The target is an acyl-CoA thioesterase from Eubacteriales. Its binding site lies mainly on β-strands, bordered by loops and a helix near the N-terminus.

Target sequence: MRTLEEVKEFFQNDVYATGTTGIEILEARPGYAKVSLSIDERHMNAANRVMGAVYYTMADFAFAVANNYDMEEAVTVTLSSQISFLSAAKGNRLFAEARVLKEGYGTTFYTVEVMDELGTQIAMVSSSGYRMHRT

Starting antibody Fv: VH: QVQLQESGPGLVKPSETLSLTCAVSGYSINKDSRWGWIRQPPGKGLEWIGSIYLTEFAYYNPSLKSRVTISVDTSKNQFSLKLSSVTAADTAVYYCAGSRFGEGPFANWGQGTLVTVSS VL: QSVLTQPPSVSAAPGQKVTISCSGSSSVKLSSLFSWYQQLPGTAPKKLIYDNKYRPSGIPDRFSGSKSGTSATLGITGLQTGDEADYYCGTDLTFGRWVFGGGTKLEIK

Co-folded model of the target and the binder:
């Protein structure tokens, strides 16, 4: 089982998620991940609202962390995602929580919830992935 | 190994505030972990009181949330519970519990401390 | 009306197997992840199963977990007298909330 430091070291190479967007990993284990983000000016659109792409970036990163936490056997890539935007953020800190629904040899299916620290349900994401097994 | 130990008064008078501290050893409390309090009235089941994330974001059992505060003191490697306006119904064994990175929910528990609410 | 419902007790003989159910109410999601905790008499709870089916290090494989829909099941085979304990299921709800089931007392006869 990888340590928090090993997981953060690996995923810091996901520069768009961890650097540009500023997403932090809170929890990671097989089939589960939780990430967070402090909202700042980088995330705002011209109407002074959080861009929808920020929520998707958090959800896709959480999906990647949950699937690629320990990549000894395979690397998982996203095949498709559908995001439903349910409410605007009311707080200043976002969370995304990825949970596995089904795993097969070649495919995996997850849900990801996006919420703020106040409990606002901001977005729901359904994601599927392809497991590229190492030979 | 991670060890958790509850401390605080075993007897609290009605209407006063129950105050407990959990000392964590073998692991430094950090923003990547979840720590919480669970209680068990004598002869009854487990009741989750609340949890704290990122050392600052606390979530509470809705039935208790108006009376409960959980906080972290990272300099002492401790987290605490305050439960205000107690009654006899708050008599229970109080456990602290939490997890290191990757362990899943409530992997490590303290021994528990009995708190009795009585005149 | 608890969010997680468990039978109050189950019993079995040494060497047999038993299952303990945990039925989720409508507030439990299909994606919910269940944990199971053993509480031996006079002791603190100990985690047996997390994320529906995984065992922490040191938990023997005669303890197993499974999930169907919003319900979870703990299986124990090769029952030993030391397994006599209370067993609790638990899961995360929305907004960082947690819930335990009411507990099941396992009696070994």
């Amino acid at each position: 089982m990888r340590t928090l430091e090993e997981v953060k070291e690996f995923f810091q190479n996901d520069v768009y998620a961890t650097g540009t967007t500023g997403i932090e990993i809170l929890e990671a284990r097989p089939g589960y991940a939780k990430v967070s983000l402090s909202i700042d000016e980088r995330h705002m659109n011209a109407a002074n609202r959080v861009m929808g792409a920020v929520y998707y970036t958090m959800a896709d990163f959480a999906f990647a962390v949950a699937n690629n936490y320990d990549m000894e056997e395979a690397v998982t890539v996203t095949l498709s995602s559908q995001i439903s935007f349910l409410s605007a953020a009311k707080g200043n800190r976002l969370f995304a929580e990825a949970r596995v629904l089904k795993e097969g040899y070649g495919t995996t299916f997850y849900t990801v919830e996006v919420m703020d620290e106040l409990g606002t349900q901001i977005a729901m994401v359904s994601s599927s992935g392809y497991r590229m097994h190492r030979t | 190994q991670v060890q958790l130990q509850e401390s605080g008064p075993g007897l609290v008078k009605p209407s006063e505030t129950l105050s407990l501290t959990c000392a964590v050893s073998g692991y430094s409390i950090n923003k990547d972990s979840r720590w919480g309090w669970i209680r068990q009235p004598p002869g009854k089941g487990l009741e989750w009181i609340g949890s704290i994330y990122l050392t600052e974001f606390a979530y509470y059992n809705p039935s208790l949330k108006s009376r409960v505060t959980i906080s972290v003191d990272t300099s002492k490697n401790q987290f605490s519970l305050k439960l205000s306006s107690v009654t006899a119904a708050d008599t229970a064994v109080y456990y602290c519990a939490g997890s290191r990175f990757g362990e899943g929910p409530f992997a490590n528990w303290g021994q528990g401390t009995l708190v009795t609410v009585s005149s | 009306q608890s969010v997680l419902t468990q039978p109050p007790s189950v019993s079995a003989a040494p060497g047999q197997k038993v299952t303990i159910s945990c039925s989720g109410s409508s507030s439990v999601k299909l994606s919910s992840l269940f944990s199971w905790y053993q509480q031996l008499p006079g002791t603190a709870p100990k985690k047996l199963i997390y994320d529906n089916k995984y065992r922490p290090s040191g938990i023997p494989d005669r303890f197993s977990g499974s999930k169907s829909g919003t319900s979870a099941t703990l299986g124990i085979t090769g029952l030993q007298t030391g397994d006599e304990a209370d067993y609790y299921c638990g899961t995360d709800l929305t907004f960082g909330r947690w819930v335990f089931g009411g507990g099941t007392k396992l009696e070994i006869k």

The structures here, and every judgment about binding, come from computation rather than measurement. Binder residues carry the prefix H: or L: for the heavy or light chain, target residues have no prefix, and numbering is sequential along each chain. Each candidate is made from the running best, initially the starting design, and compared with it.

## Candidate 1

The swaps H:F101→E and L:S31→W are computed to be strongly unfavorable. In CDR-H3, H:F101 rests against a largely nonpolar patch that includes L4, V7, L26 and A28, while L:S31 in CDR-L1 lies against R99. The candidate has no reliable docking. Burying a carboxylate is probably costly, though the bulky tryptophan may also contribute.

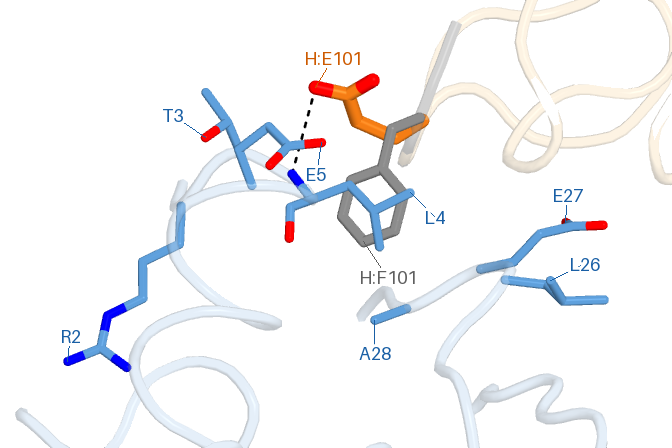
H:F101→E, with the old side chain gray, the new one orange, and target residues including L4, L26 and A28 blue. Throughout, dashed lines are the polar contacts of just the one model drawn; the discussion ignores those that don't recur across predictions.

## Candidate 2

With H:F101→L and H:P105→D, both in CDR-H3, the design is predicted to bind far worse, and its placement becomes uncertain. Leucine is nonpolar but may cover the patch less fully than the ring. H:P105 only grazes R29, yet losing proline could also loosen the loop.

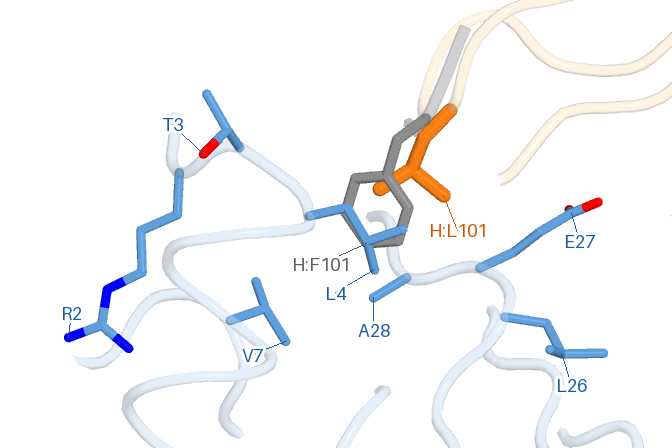
H:F101→L, shown with target L4, V7, L26 and A28.

## Candidate 3

Pairing H:Y59→L with L:D92→T is computed to be highly unfavorable. H:Y59 in CDR-H2 hydrogen-bonds to the backbone of E117, which a leucine side chain cannot do. Threonine removes a CDR-L3 negative charge close to E97, but any relief appears insufficient, since no dependable binding mode emerges.

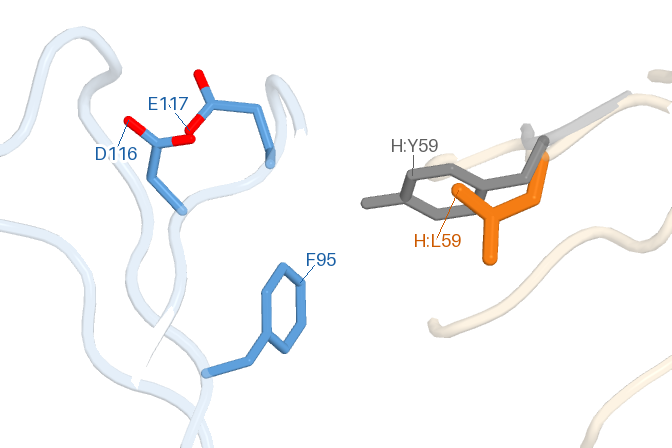
H:Y59→L overlaid on the earlier design's pose, with target F95, D116 and E117.

## Candidate 4

The candidate carrying L:Y54→N and L:F95→S is predicted to bind much worse. L:Y54 in CDR-L2 has no consistent target contact, and L:F95 in CDR-L3 only brushes M115. Such sparse contacts do not explain why the model can no longer place the antibody with confidence.

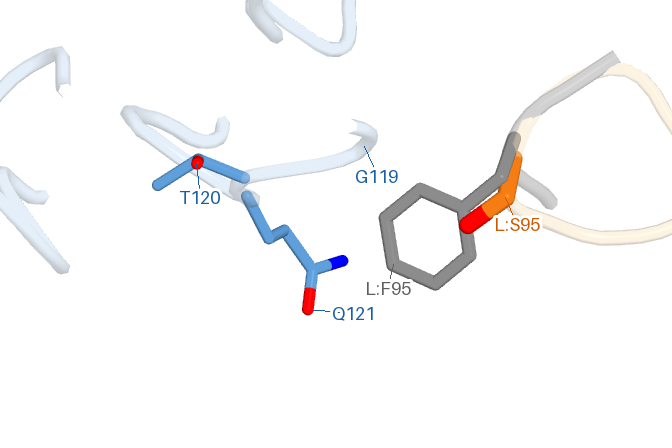
L:F95→S overlaid on the earlier design's pose, with target G119, T120 and Q121.

## Candidate 5

Together, H:R34→K and H:G102→Q are computed to be unfavorable. H:R34 in CDR-H1 lightly touches E27, and H:G102 in CDR-H3 skims M1, A28 and R29. The new arrangement is too uncertain to assign contacts. Glutamine may crowd the loop beside H:F101, but its effect cannot be separated from the lysine's.

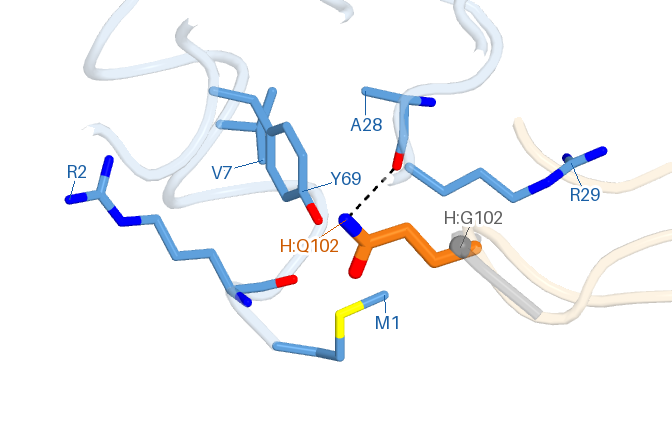
H:G102→Q, shown with target M1, A28 and R29.

## Candidate 6

With H:L54→W and H:F101→I, the antibody is predicted to bind far worse. H:L54 in CDR-H2 fits against L26, R93 and F95, where tryptophan may be too large, and branched isoleucine cannot reproduce the flat face of H:F101. The candidate yields no trustworthy complex in which to check either idea.

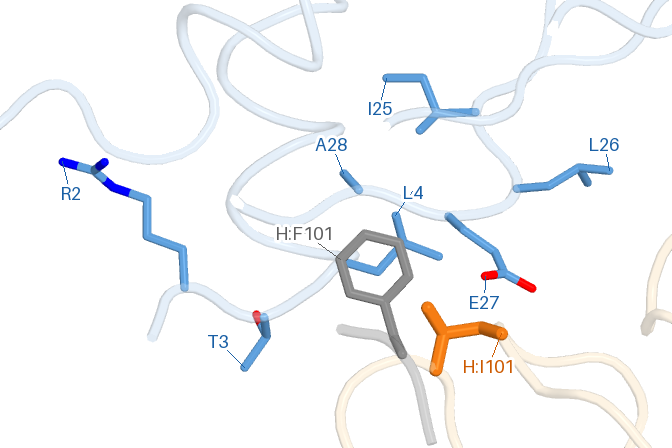
H:F101→I, shown with target L4, L26, E27 and A28.

## Candidate 7

The swaps H:R34→Y and L:S32→A are computed to be favorable, and both enter the running best. The old residues, in CDR-H1 and CDR-L1, make glancing contact with E27 and R99 respectively. Neither replacement touches the target consistently, and H:L54 loses its packing against R93. The contacts do not explain the gain, which might come from better-supported loop shapes.

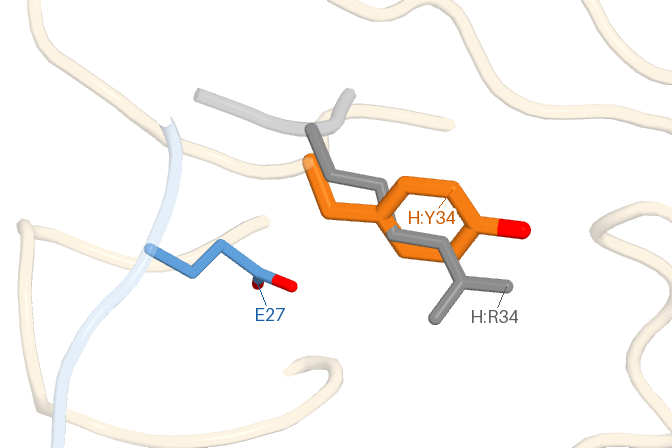
H:R34→Y, shown with target E27.

## Candidate 8

The single swap H:K31→Q is computed to be strongly unfavorable. This CDR-H1 lysine has no persistent partner on the target, yet with glutamine the docking becomes unreliable. Direct contacts offer no explanation, although a longer-range effect of the lost charge is possible.

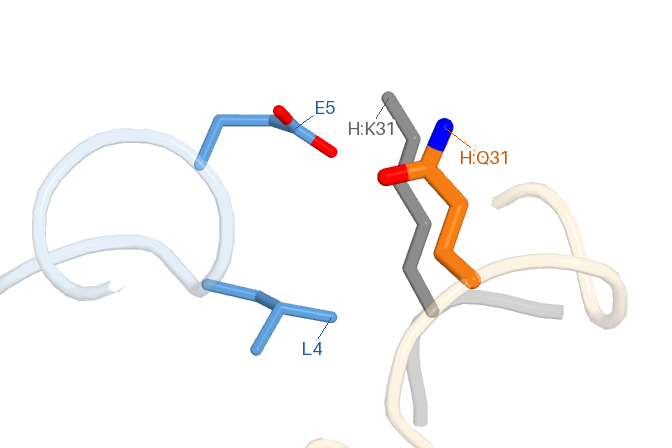
H:K31→Q overlaid on the earlier design's pose, with target L4 and E5.

## Candidate 9

Combining H:Y53→S with L:D92→L gives a design predicted to bind much worse. In the running best, H:Y53 of CDR-H2 lies against L26, E27 and K34, while L:D92, though still near E97, forms a salt bridge with R99. Serine offers little packing surface and leucine has no charge, so either swap could account for the lack of a settled complex.

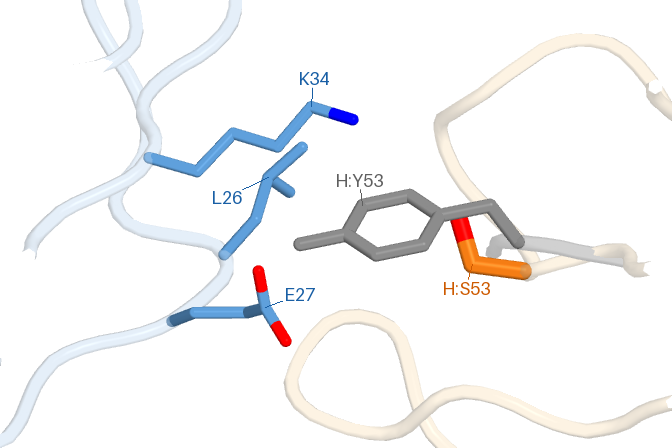
H:Y53→S overlaid on the earlier design's pose, with target L26, E27 and K34.

## Candidate 10

With L:K29→R alone, the design is predicted to bind better and becomes the running best. At this CDR-L1 position, both residues pack against E113 and form a salt bridge with it, despite the nearby positive charge of R99. Since the partners are unchanged, arginine's broad guanidinium group may simply meet the carboxylate with better geometry.

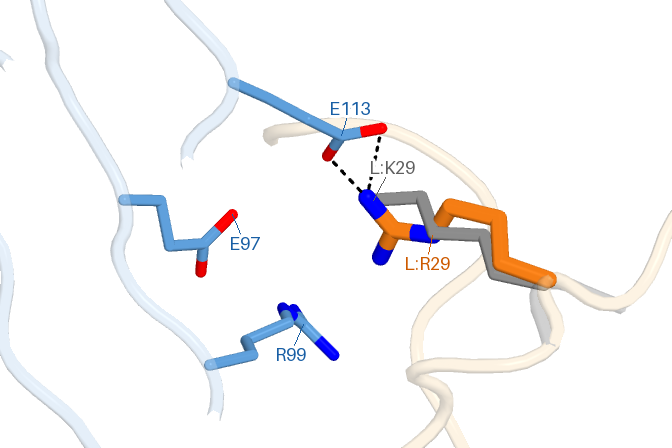
L:K29→R, shown with target E97, R99 and E113.

## Candidate 11

The pair L:D51→H and L:D92→Y is computed to be highly unfavorable. L:D51 in CDR-L2 packs against target R29 and pairs with its charge, while L:D92 pairs with R99. Neither replacement is acidic, and the candidate has no well-defined placement. Losing these salt bridges is a likely cause, though their separate worth is unknown.

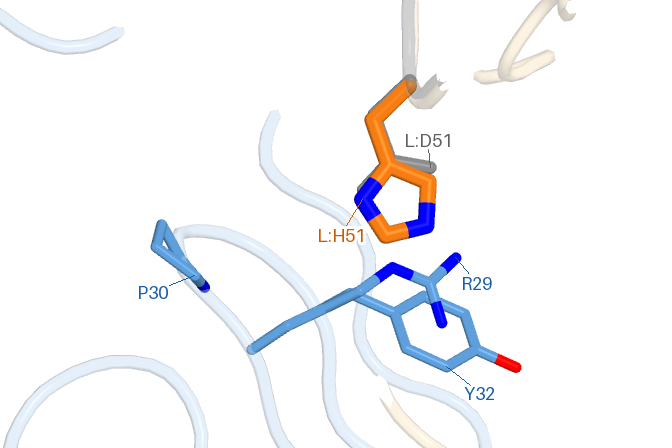
L:D51→H overlaid on the earlier design's pose, with target R29, P30 and Y32.

## Candidate 12

After H:Y34→D and L:Y54→D, the antibody is predicted to bind far worse. In the running best, these tyrosines just reach E27 and P30 respectively. The new H:D34 forms a salt bridge with target K34, L:D54 finds no lasting partner, and L:F95 gains packing against E97. Added contacts thus need not improve a design, perhaps because the lost rings support the loops or the new charges are costly to desolvate.

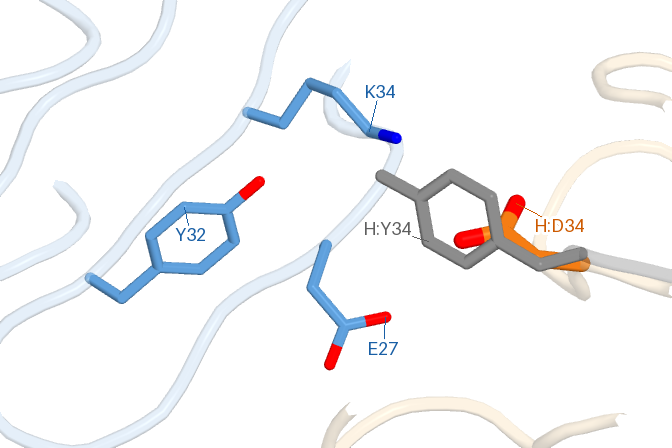
H:Y34→D, shown with target E27, Y32 and K34.

## Candidate 13

Together, H:Y53→L and L:L33→M are computed to be favorable, and both are carried forward. H:Y53 has by now no steady contact in the running best, whereas leucine packs against target F95. In CDR-L1, methionine keeps the contacts with Y32 and R99, and elsewhere H:G102 gains a backbone hydrogen bond to E27. A closer nonpolar fit is plausible, but neither swap can take the credit alone.

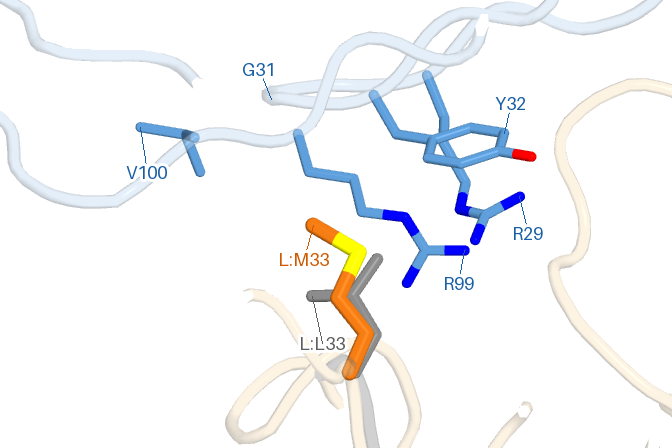
L:L33→M, shown with target R29, Y32 and R99.

## Candidate 14

The candidate with H:L53→Y and L:F95→N is predicted to bind much worse. It gives up the leucine lying against target F95 and the ring that brushes M115, and its docking is uncertain. As in candidate 4, a polar replacement for L:F95 accompanies a large loss. This suggests a structural role for the ring, although a second swap clouds both comparisons.

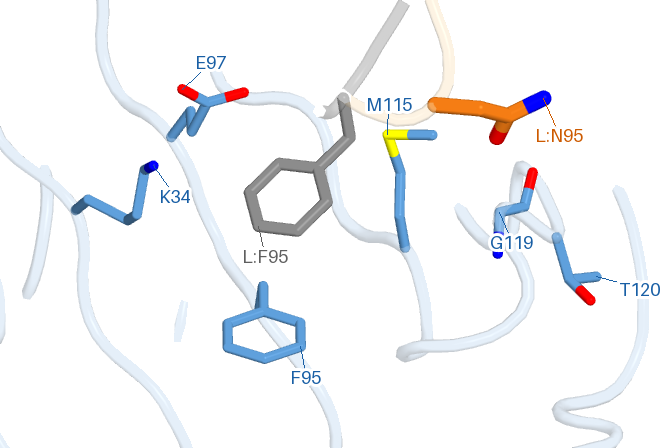
L:F95→N overlaid on the earlier design's pose, with target F95, E97 and M115.

## Candidate 15

The swaps L:A32→S and L:M33→F are computed to be roughly neutral, so the running best stays. Phenylalanine meets Y32 and R99 as methionine does. Serine lacks alanine's faint contact with R99, and L:S31 no longer rests on that arginine. This part of CDR-L1 seems tolerant, unless the swaps offset each other.

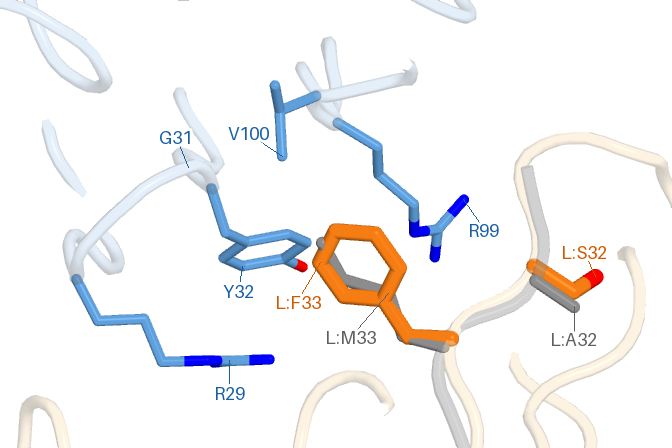
L:M33→F and L:A32→S, shown with target R29, Y32 and R99.

## The resulting design

The overall best is candidate 13, which is predicted to bind far better than the start and has a confidently modelled interface. It carries H:R34→Y, H:Y53→L, L:K29→R, L:S32→A and L:L33→M.

Final sequence: VH: QVQLQESGPGLVKPSETLSLTCAVSGYSINKDSYWGWIRQPPGKGLEWIGSILLTEFAYYNPSLKSRVTISVDTSKNQFSLKLSSVTAADTAVYYCAGSRFGEGPFANWGQGTLVTVSS VL: QSVLTQPPSVSAAPGQKVTISCSGSSSVRLSAMFSWYQQLPGTAPKKLIYDNKYRPSGIPDRFSGSKSGTSATLGITGLQTGDEADYYCGTDLTFGRWVFGGGTKLEIK

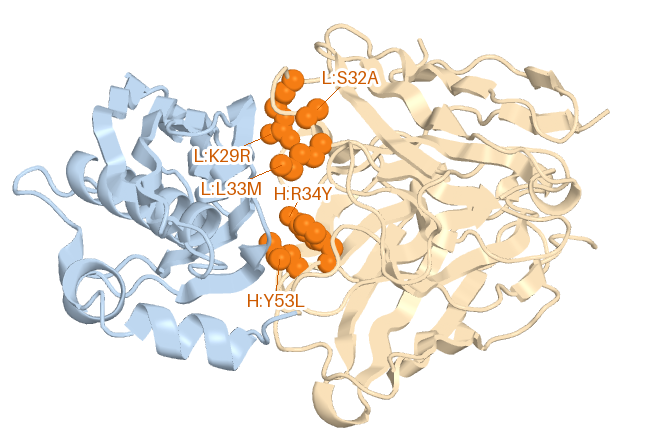
The final complex, with the target pale blue, the binder pale orange, and side chains that differ from the start as orange spheres.

The predictions favor nonpolar packing from the heavy chain. Phenylalanine at H:101 covers the patch around L4, V7, L26 and A28, while H:L53, H:L54 and H:F57 gather around target F95. Polar contacts accompany this packing: H:S33 and the H:G102 backbone hydrogen-bond to E27, H:Y59 bonds to the E117 backbone, and H:E56 forms a salt bridge with R93.

From the light chain, they favor complementary charges: arginine rather than lysine at L:29 for E113, and aspartates at L:51 and L:92 for target R29 and R99. A sizeable nonpolar side chain at L:33 suits the surface formed by Y32 and R99.

They disfavor replacing H:F101, H:Y59 or the two aspartates, and putting small polar residues at H:34, L:54 or L:95, though all of that evidence comes from paired swaps. They also favor keeping H:K31, whose swap to glutamine alone sharply weakens predicted binding even though the lysine makes no steady contact with the target.